# Minibinder mutations against an Oenococcus oeni methyltransferase

A loop leucine, flanked by a phenylalanine and an aspartate, marks the binding site on methylated-DNA--[protein]-cysteine S-methyltransferase from Oenococcus oeni. All structures and outcomes here are computed predictions, not measurements, and real binding may differ.

Target: MKVNYRQQINYSSINFLDWKFSFFSSDKGLIFTTFQDDPIADFSKWSGISKLVNRENPKISSAFLDYFSGRSSSPKISIDWNFWQFSNFQILILKKLLEIDKPVSYSEFARRIGNQKAVRAVATAVGKNPFEVVVPCHRIITKSGKIGKYRDGSNIKAALLQLEKQL

Starting binder, 86 residues: MLSDEQVARLHRKFQRVMEAYIRKYGEEGFKRLVRRVMKKYGSEKQADIILKNYDSKDFEKIMKKENLTNMVSIIMSALEKELKKQ

Predicted starting complex, target first:
């Protein structure tokens, strides 16, 4: 994927249960999150960038810890929307996902974005979210209530949904 | 919610990180960190259970019974952060 930035990219990691959770930021805000054990390899697969600094941003770390501890319903983190060259469709999907505060079905989400006939295309675009947790793609589930797929594994999606039920 | 296997993995990782922390900062340092973290993210009751049981053979079972897995992962993140600072 083509990116617009030449500046330093920082990353750091925290724990969610037994998973490592890593987040990457520019000076403009959050650019990528991952639950992969090798977060640098995962980010490089998306961006082609490997020149990174392991440096904590305390504001971002604190927002994720507030969420993972159950103290907030969602992480309050500014996103750098200009880092990735998103299509218009992908931007629509991600922006609409930010409005989702409770689980909804893929078909209901497709209806909300005005594309109810293309549920599969919507589901594919939901899965291409570089901002896991902050842009809550985990809140899109099947109509029967089944968890469904998640970029980094359905067990993580289930755990995120369970955390949010306790709020 | 977590499988027994996931709880066991979390427990093993927590033990390794806790032991490294105690080696560098002492056991009283560990206890102070747990109290600080639990004041911000958890409860005094959870802190008491963790501090009574962290070195017990039964801690893994207690983590599951008392629903402490989330707080243990939060504590572990704080321990790792301090270990990075030297």
């Amino acid at each position: 994927m083509k990116v617009n930035y030449r500046q330093q990219i920082n990353y750091s990691s925290i724990n969610f249960l037994d998973w490592k959770f890593s987040f990457f930021s520019s000076d403009k805000g959050l650019i990528f999150t991952t639950f992969q054990d090798d977060p640098i390899a995962d980010f490089s697969k998306w961006s082609g960038i490997s020149k990174l600094v392991n440096r904590e941003n305390p504001k971002i770390s604190s927002a994720f810890l507030d969420y993972f501890s159950g103290r907030s319903s969602s992480p309050k983190i500014s996103i750098d929307w200009n880092f990735w060259q998103f299509s218009n469709f992908q931007i629509l999907i991600l922006k609409k996902l930010l409005e989702i505060d409770k689980p909804v079905s893929y078909s209901e989400f497709a209806r909300r974005i005005g594309n109810q006939k293309a549920v599969r295309a919507v589901a594919t675009a939901v899965g291409k979210n570089p901002f896991e947790v902050v842009v809550p793609c985990h809140r899109i589930i099947t109509k029967s209530g089944k968890i469904g797929k998640y970029r980094d594994g359905s067990n993580i999606k289930a755990a995120l949904l369970q955390l949010e039920k306790q709020l | 919610m977590l499988s027994d296997e996931q709880v066991a993995r979390l427990h093993r990782k927590f033990q390794r990180v806790m032991e490294a922390y105690i080696r560098k900062y002492g056991e009283e340092g560990f206890k102070r960190l747990v109290r600080r973290v639990m004041k911000k993210y958890g409860s005094e009751k959870q802190a008491d259970i963790i501090l009574k049981n962290y070195d017990s053979k039964d801690f893994e079972k207690i983590m599951k019974k008392e629903n402490l897995t989330n707080m243990v992962s939060i504590i572990m993140s704080a321990l790792e952060k301090e270990l990075k600072k030297q």

Binder helix 5 lies between the target stretch from Ile14 to Leu17 and the target helix carrying Leu65 to Ser69. Binder helix 1 meets target Asp18, while helix 2 reaches target Asp66 and Arg71. Each mutant is made from the best design so far and compared with it, and only binder residues change.

1. Glutamine 6 to asparagine shortens a helix 1 residue resting against target Asp18. The mutant ranks worse. Asn6 still touches Asp18, while binder Asn70 loses its hydrogen bond to the target Phe68 backbone. The local contacts do not explain the drop.

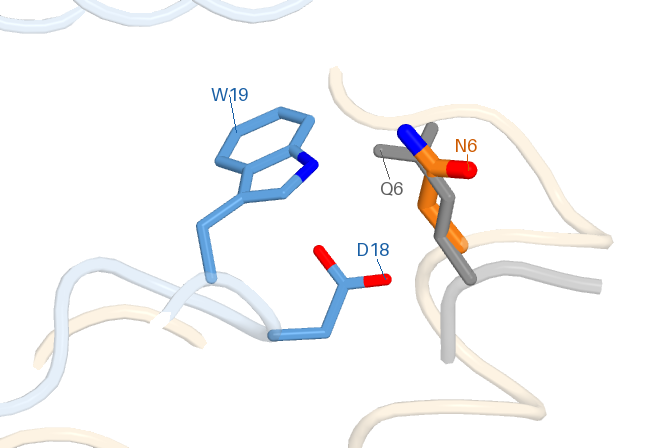
Glutamine 6 to asparagine near target Asp18 and Trp19, with the old side chain gray, the new one orange and target residues blue. Only one of the repeated predictions is pictured each time, with dashes for its possible hydrogen bonds; the discussion ignores those that don't recur across predictions.

2. Serine 77 to threonine alters a helix 5 residue that touches target Ile14 and hydrogen bonds to the backbone and side chain of target Asn15. The modelled interface improves, and the mutation is kept. Thr77 preserves these contacts, so its extra methyl group may fill space or steady the hydroxyl. Binder Lys13 also switches its hydrogen bond from Asn15 to the target Asp18 backbone.

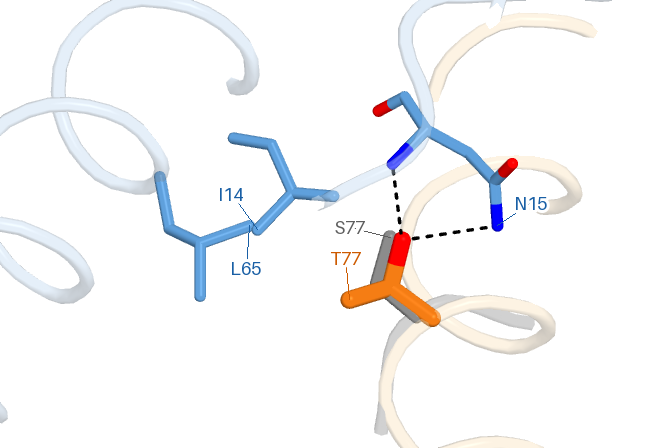
Serine 77 to threonine, with target Ile14, Asn15 and Leu65.

3. This mutant combines arginine 9 to valine, tyrosine 41 to isoleucine and glutamate 80 to tyrosine. The old residues respectively form a salt bridge with target Asp18, cover target Leu65 and Ser69, and hydrogen bond to target Asn15. It ranks far worse, with no reliable binding position. Disturbing helices 1, 2 and 5 together may remove too much support.

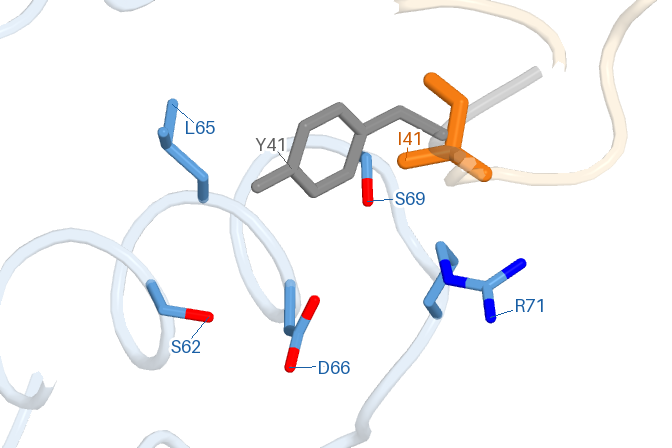
Tyrosine 41 to isoleucine, overlaid on the earlier pose near target Leu65, Asp66 and Ser69.

4. Lysine 40 to arginine changes a helix 2 residue whose backbone hydrogen bonds to target Arg71. The ranking is essentially unchanged, and lysine stays. Arg40 keeps that bond and adds a salt bridge to target Asp66, perhaps worth little because water competes for both charges.

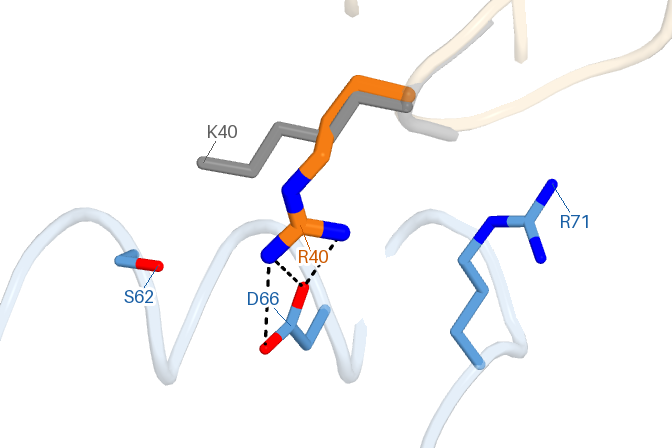
Lysine 40 to arginine, with target Ser62, Asp66 and Arg71.

5. Glutamate 66 to alanine in helix 4 accompanies threonine 69 to tyrosine and methionine 71 to tyrosine in helix 5. Glu66 has no lasting target contact, Thr69 grazes target Leu17, and Met71 rests on target Ser69. The mutant scores below the best design so far. Both tyrosines only brush those partners, and binder Asn70 loses its bond to target Phe68. Poorer packing at 71 may contribute.

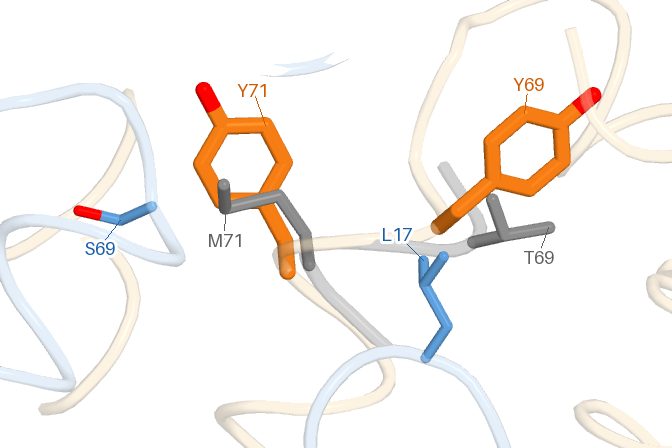
Methionine 71 to tyrosine and threonine 69 to tyrosine, with target Leu17 and Ser69.

6. Tyrosine 41 to leucine, asparagine 70 to isoleucine and isoleucine 74 to valine come together. Tyr41 contacts target Leu65 and Ser69, Asn70 touches target Leu17 and bonds to the Phe68 backbone, and Ile74 meets Ser69. The combination is expected to hurt greatly, and no dependable complex emerges. Reduced packing along the target helix is plausible, but no single mutation can be blamed.

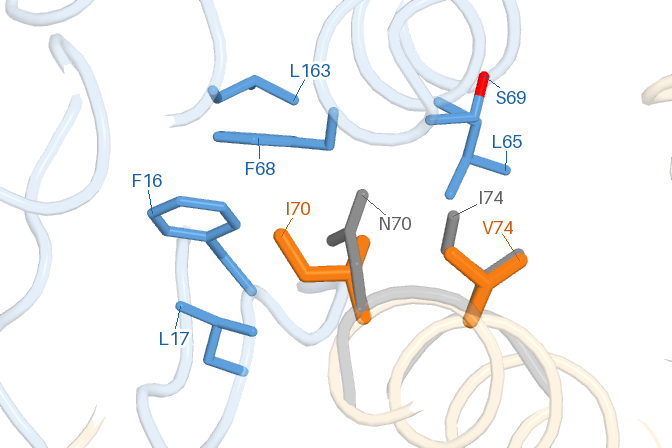
Asparagine 70 to isoleucine and isoleucine 74 to valine, overlaid on the earlier pose near target Leu17, Phe68 and Ser69.

7. Glutamate 66 to alanine, now alone, removes a charge with no steady target partner. The modelled interface deteriorates. Ala66 also stays clear of the target, yet binder Lys13 and Asn70 lose their bonds to the target backbone as other contacts form around target Leu65. The effect is probably indirect, perhaps a shift in how the binder sits.

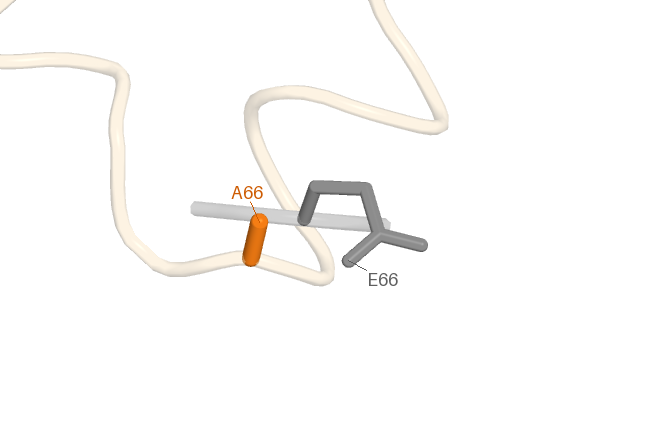
Glutamate 66 to alanine, with no target residue near enough to draw.

8. Asparagine 70 to tyrosine replaces the residue touching target Leu17 and bonding to the Phe68 backbone. The mutant scores about level and is not kept. The ring lies against target Phe16, Leu17 and Leu163, and this hydrophobic packing seems to offset the lost hydrogen bond.

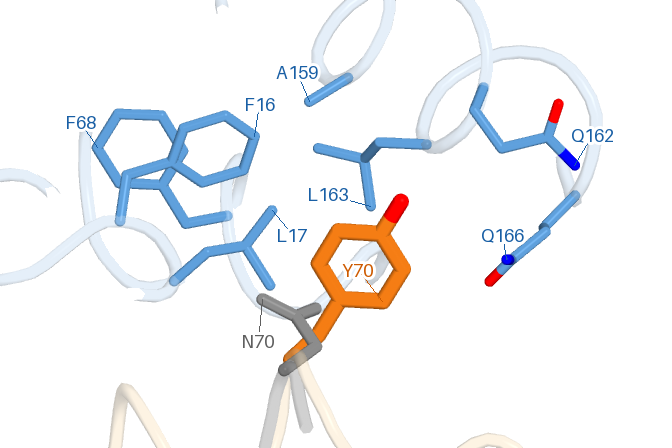
Asparagine 70 to tyrosine, with target Phe16, Leu17, Phe68 and Leu163.

9. Methionine 71 to asparagine puts a short polar group where methionine rests on target Ser69. The mutant is expected to be a much weaker binder. Asn71 finds no stable partner, and binder Asn70 loses its bond to target Phe68. Methionine's reach and nonpolar surface likely help seat helix 5.

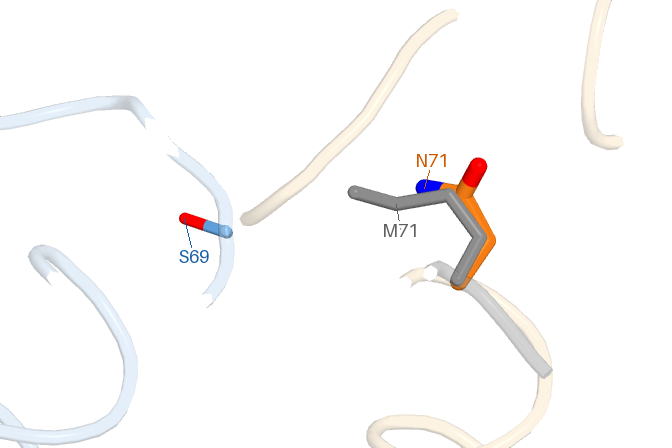
Methionine 71 to asparagine beside target Ser69.

10. Lysine 13 to tyrosine in helix 1 joins serine 73 to asparagine and lysine 81 to arginine in helix 5. Lys13 and Ser73 bond to the target backbone at Asp18 and Leu17 respectively, and Lys81 pairs with target Glu56. The mutant ranks far worse and cannot be placed with confidence. Disrupted backbone bonding is one possible cause, though the mutations are not tested separately.

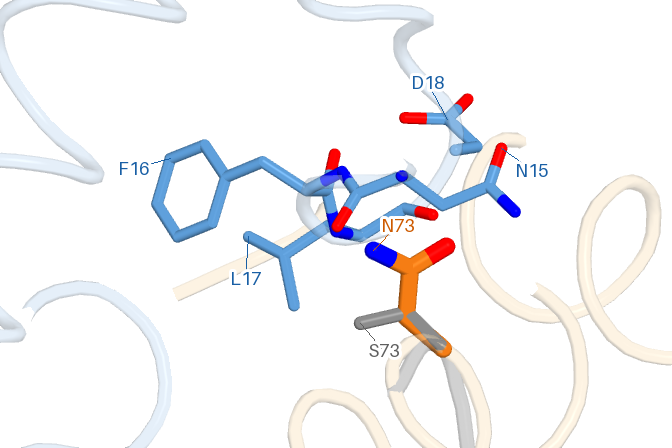
Serine 73 to asparagine, overlaid on the earlier pose beside target Asn15 to Asp18.

11. Leucine 2 to valine is combined with lysine 40 to arginine and asparagine 70 to tyrosine. Leu2, in the N-terminal loop, touches target Leu17 and Trp19, while Lys40 and Asn70 bond to target Arg71 and Phe68 respectively. The mutant scores above the best design so far, and all three mutations carry forward. Val2 retains Leu17, and binder Gln6 now reaches Leu17 and Trp19. Arg40 engages target Ser62 and Asp66 despite Arg71's nearby positive charge, and Tyr70 covers target Phe16, Leu17 and Leu163. Those two mutations are neutral alone, so the gain may come from valine or from the combination.

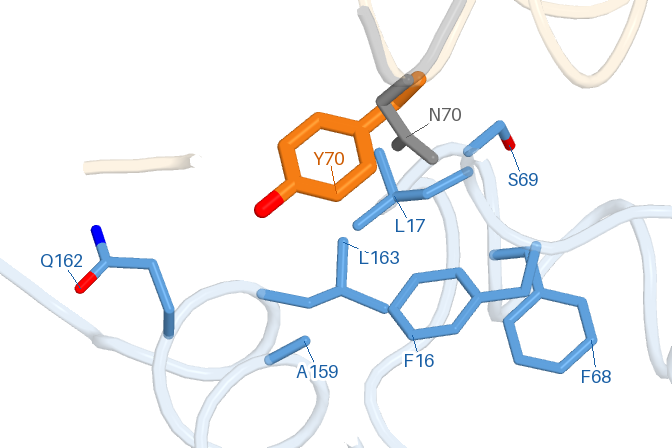
Asparagine 70 to tyrosine among target Phe16, Leu17 and Leu163.

12. Threonine 69 to proline, isoleucine 74 to valine and lysine 81 to phenylalanine all fall in helix 5. Thr69 skims target Leu17, Ile74 contacts target Leu65 and Ser69, and Lys81 forms a salt bridge with target Glu56. The set is expected to help and is kept. Pro69 and Val74 retain the old partners, while Phe81 trades the salt bridge for packing against target Ile14, Glu56 and Ser61. Binder Thr77 also gains target Leu65. The ring may bury more surface, and proline may suit the helix's start, but neither effect is isolated.

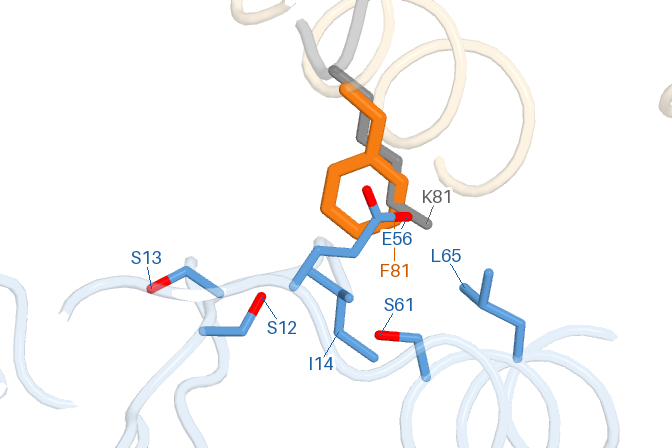
Lysine 81 to phenylalanine, with target Ile14, Glu56 and Ser61.

13. Glutamate 80 to arginine reverses the charge of a helix 5 residue that hydrogen bonds to target Asn15. The mutant ranks worse. Arg80 also bonds to Asn15, so the contacts leave the result unexplained, though charge or length may matter.

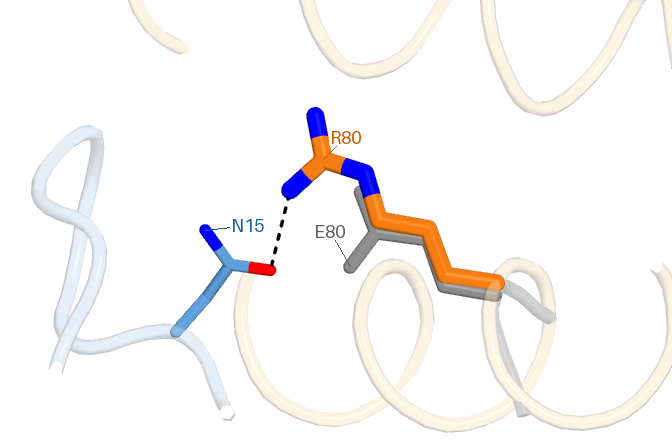
Glutamate 80 to arginine beside target Asn15.

14. This mutant carries leucine 10 to tryptophan, asparagine 67 to aspartate and methionine 71 to leucine. Leu10 in helix 1 touches target Leu17 and Asp18, loop residue Asn67 bonds to target Gln166, and Met71 meets target Ser69. The modelled interface deteriorates sharply. Trp10 keeps only Leu17, Asp67 pairs with target Lys165 instead, and Leu71 retains Ser69. Binder Val2 and Gln6 lose Leu17, suggesting that tryptophan crowds this loop, although the other mutations may contribute.

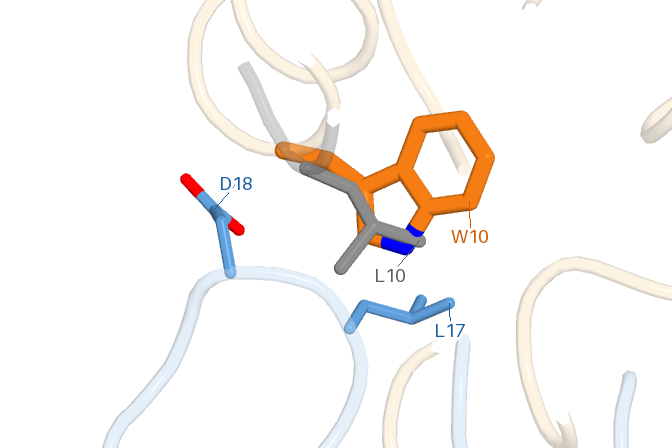
Leucine 10 to tryptophan, with target Leu17 and Asp18.

15. Valine 74 to tryptophan, methionine 76 to leucine and threonine 77 to leucine change the middle of helix 5. Val74 contacts target Leu65 and Ser69, Met76 touches target Asn15, and Thr77 bonds to Asn15 while touching target Ile14 and Leu65. The mutant scores far below the best design so far, with no trustworthy placement. Leucine lacks threonine's hydroxyl and tryptophan may be too bulky, so either could unseat the helix.

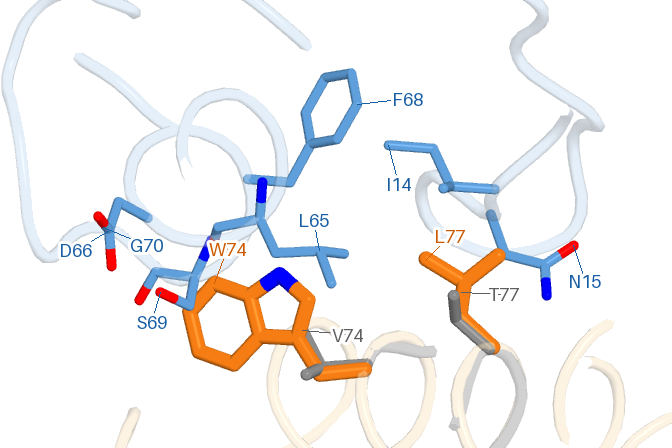
Threonine 77 to leucine and valine 74 to tryptophan, overlaid on the earlier pose near target Ile14, Asn15, Leu65 and Ser69.

Mutant 12 is the overall best and ranks far better than the start, with a confidently predicted interface. It carries Val2, Arg40, Pro69, Tyr70, Val74, Thr77 and Phe81.

Final binder: MVSDEQVARLHRKFQRVMEAYIRKYGEEGFKRLVRRVMKRYGSEKQADIILKNYDSKDFEKIMKKENLPYMVSVIMTALEFELKKQ

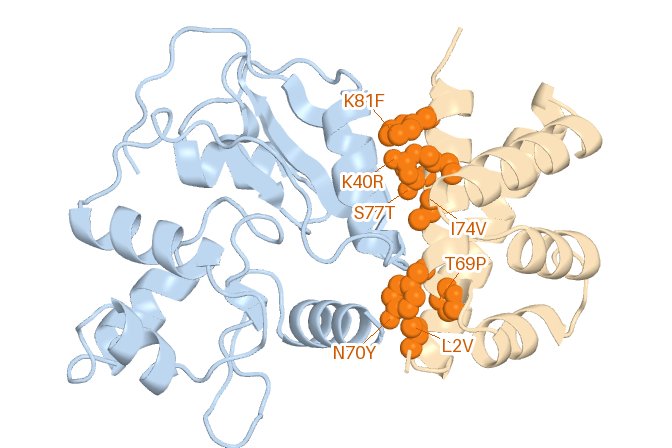
The final complex, with the target pale blue, the binder pale orange and side chains that differ from the start as orange spheres.

The predictions favor an interface carried by binder helix 5. Small hydroxyl side chains at 73 and 77 bond to the target backbone at Leu17 and Asn15, with threonine preferred over serine at 77. Methionine at 71 and glutamate at 80 each outrank their single replacements. Aromatic rings at 70 and 81 cover hydrophobic surface near target Phe16 and Ile14, and a compact aliphatic residue fits at 74, although the gains involving these come only in combinations.

On the flanks, the favored design surrounds target Leu17 and Asp18 with binder Val2, Gln6, Leu10 and the positive Arg9 and Lys13, and sets binder Arg40 and Tyr41 against target Asp66. The predictions argue against shortening binder position 6, a short polar residue at 71, arginine at 80, and alanine at 66 despite its lack of target contact. Less certainly, they disfavor tryptophan at 10 or 74, aliphatic replacements for Tyr41, and losing the hydroxyls at 73 and 77.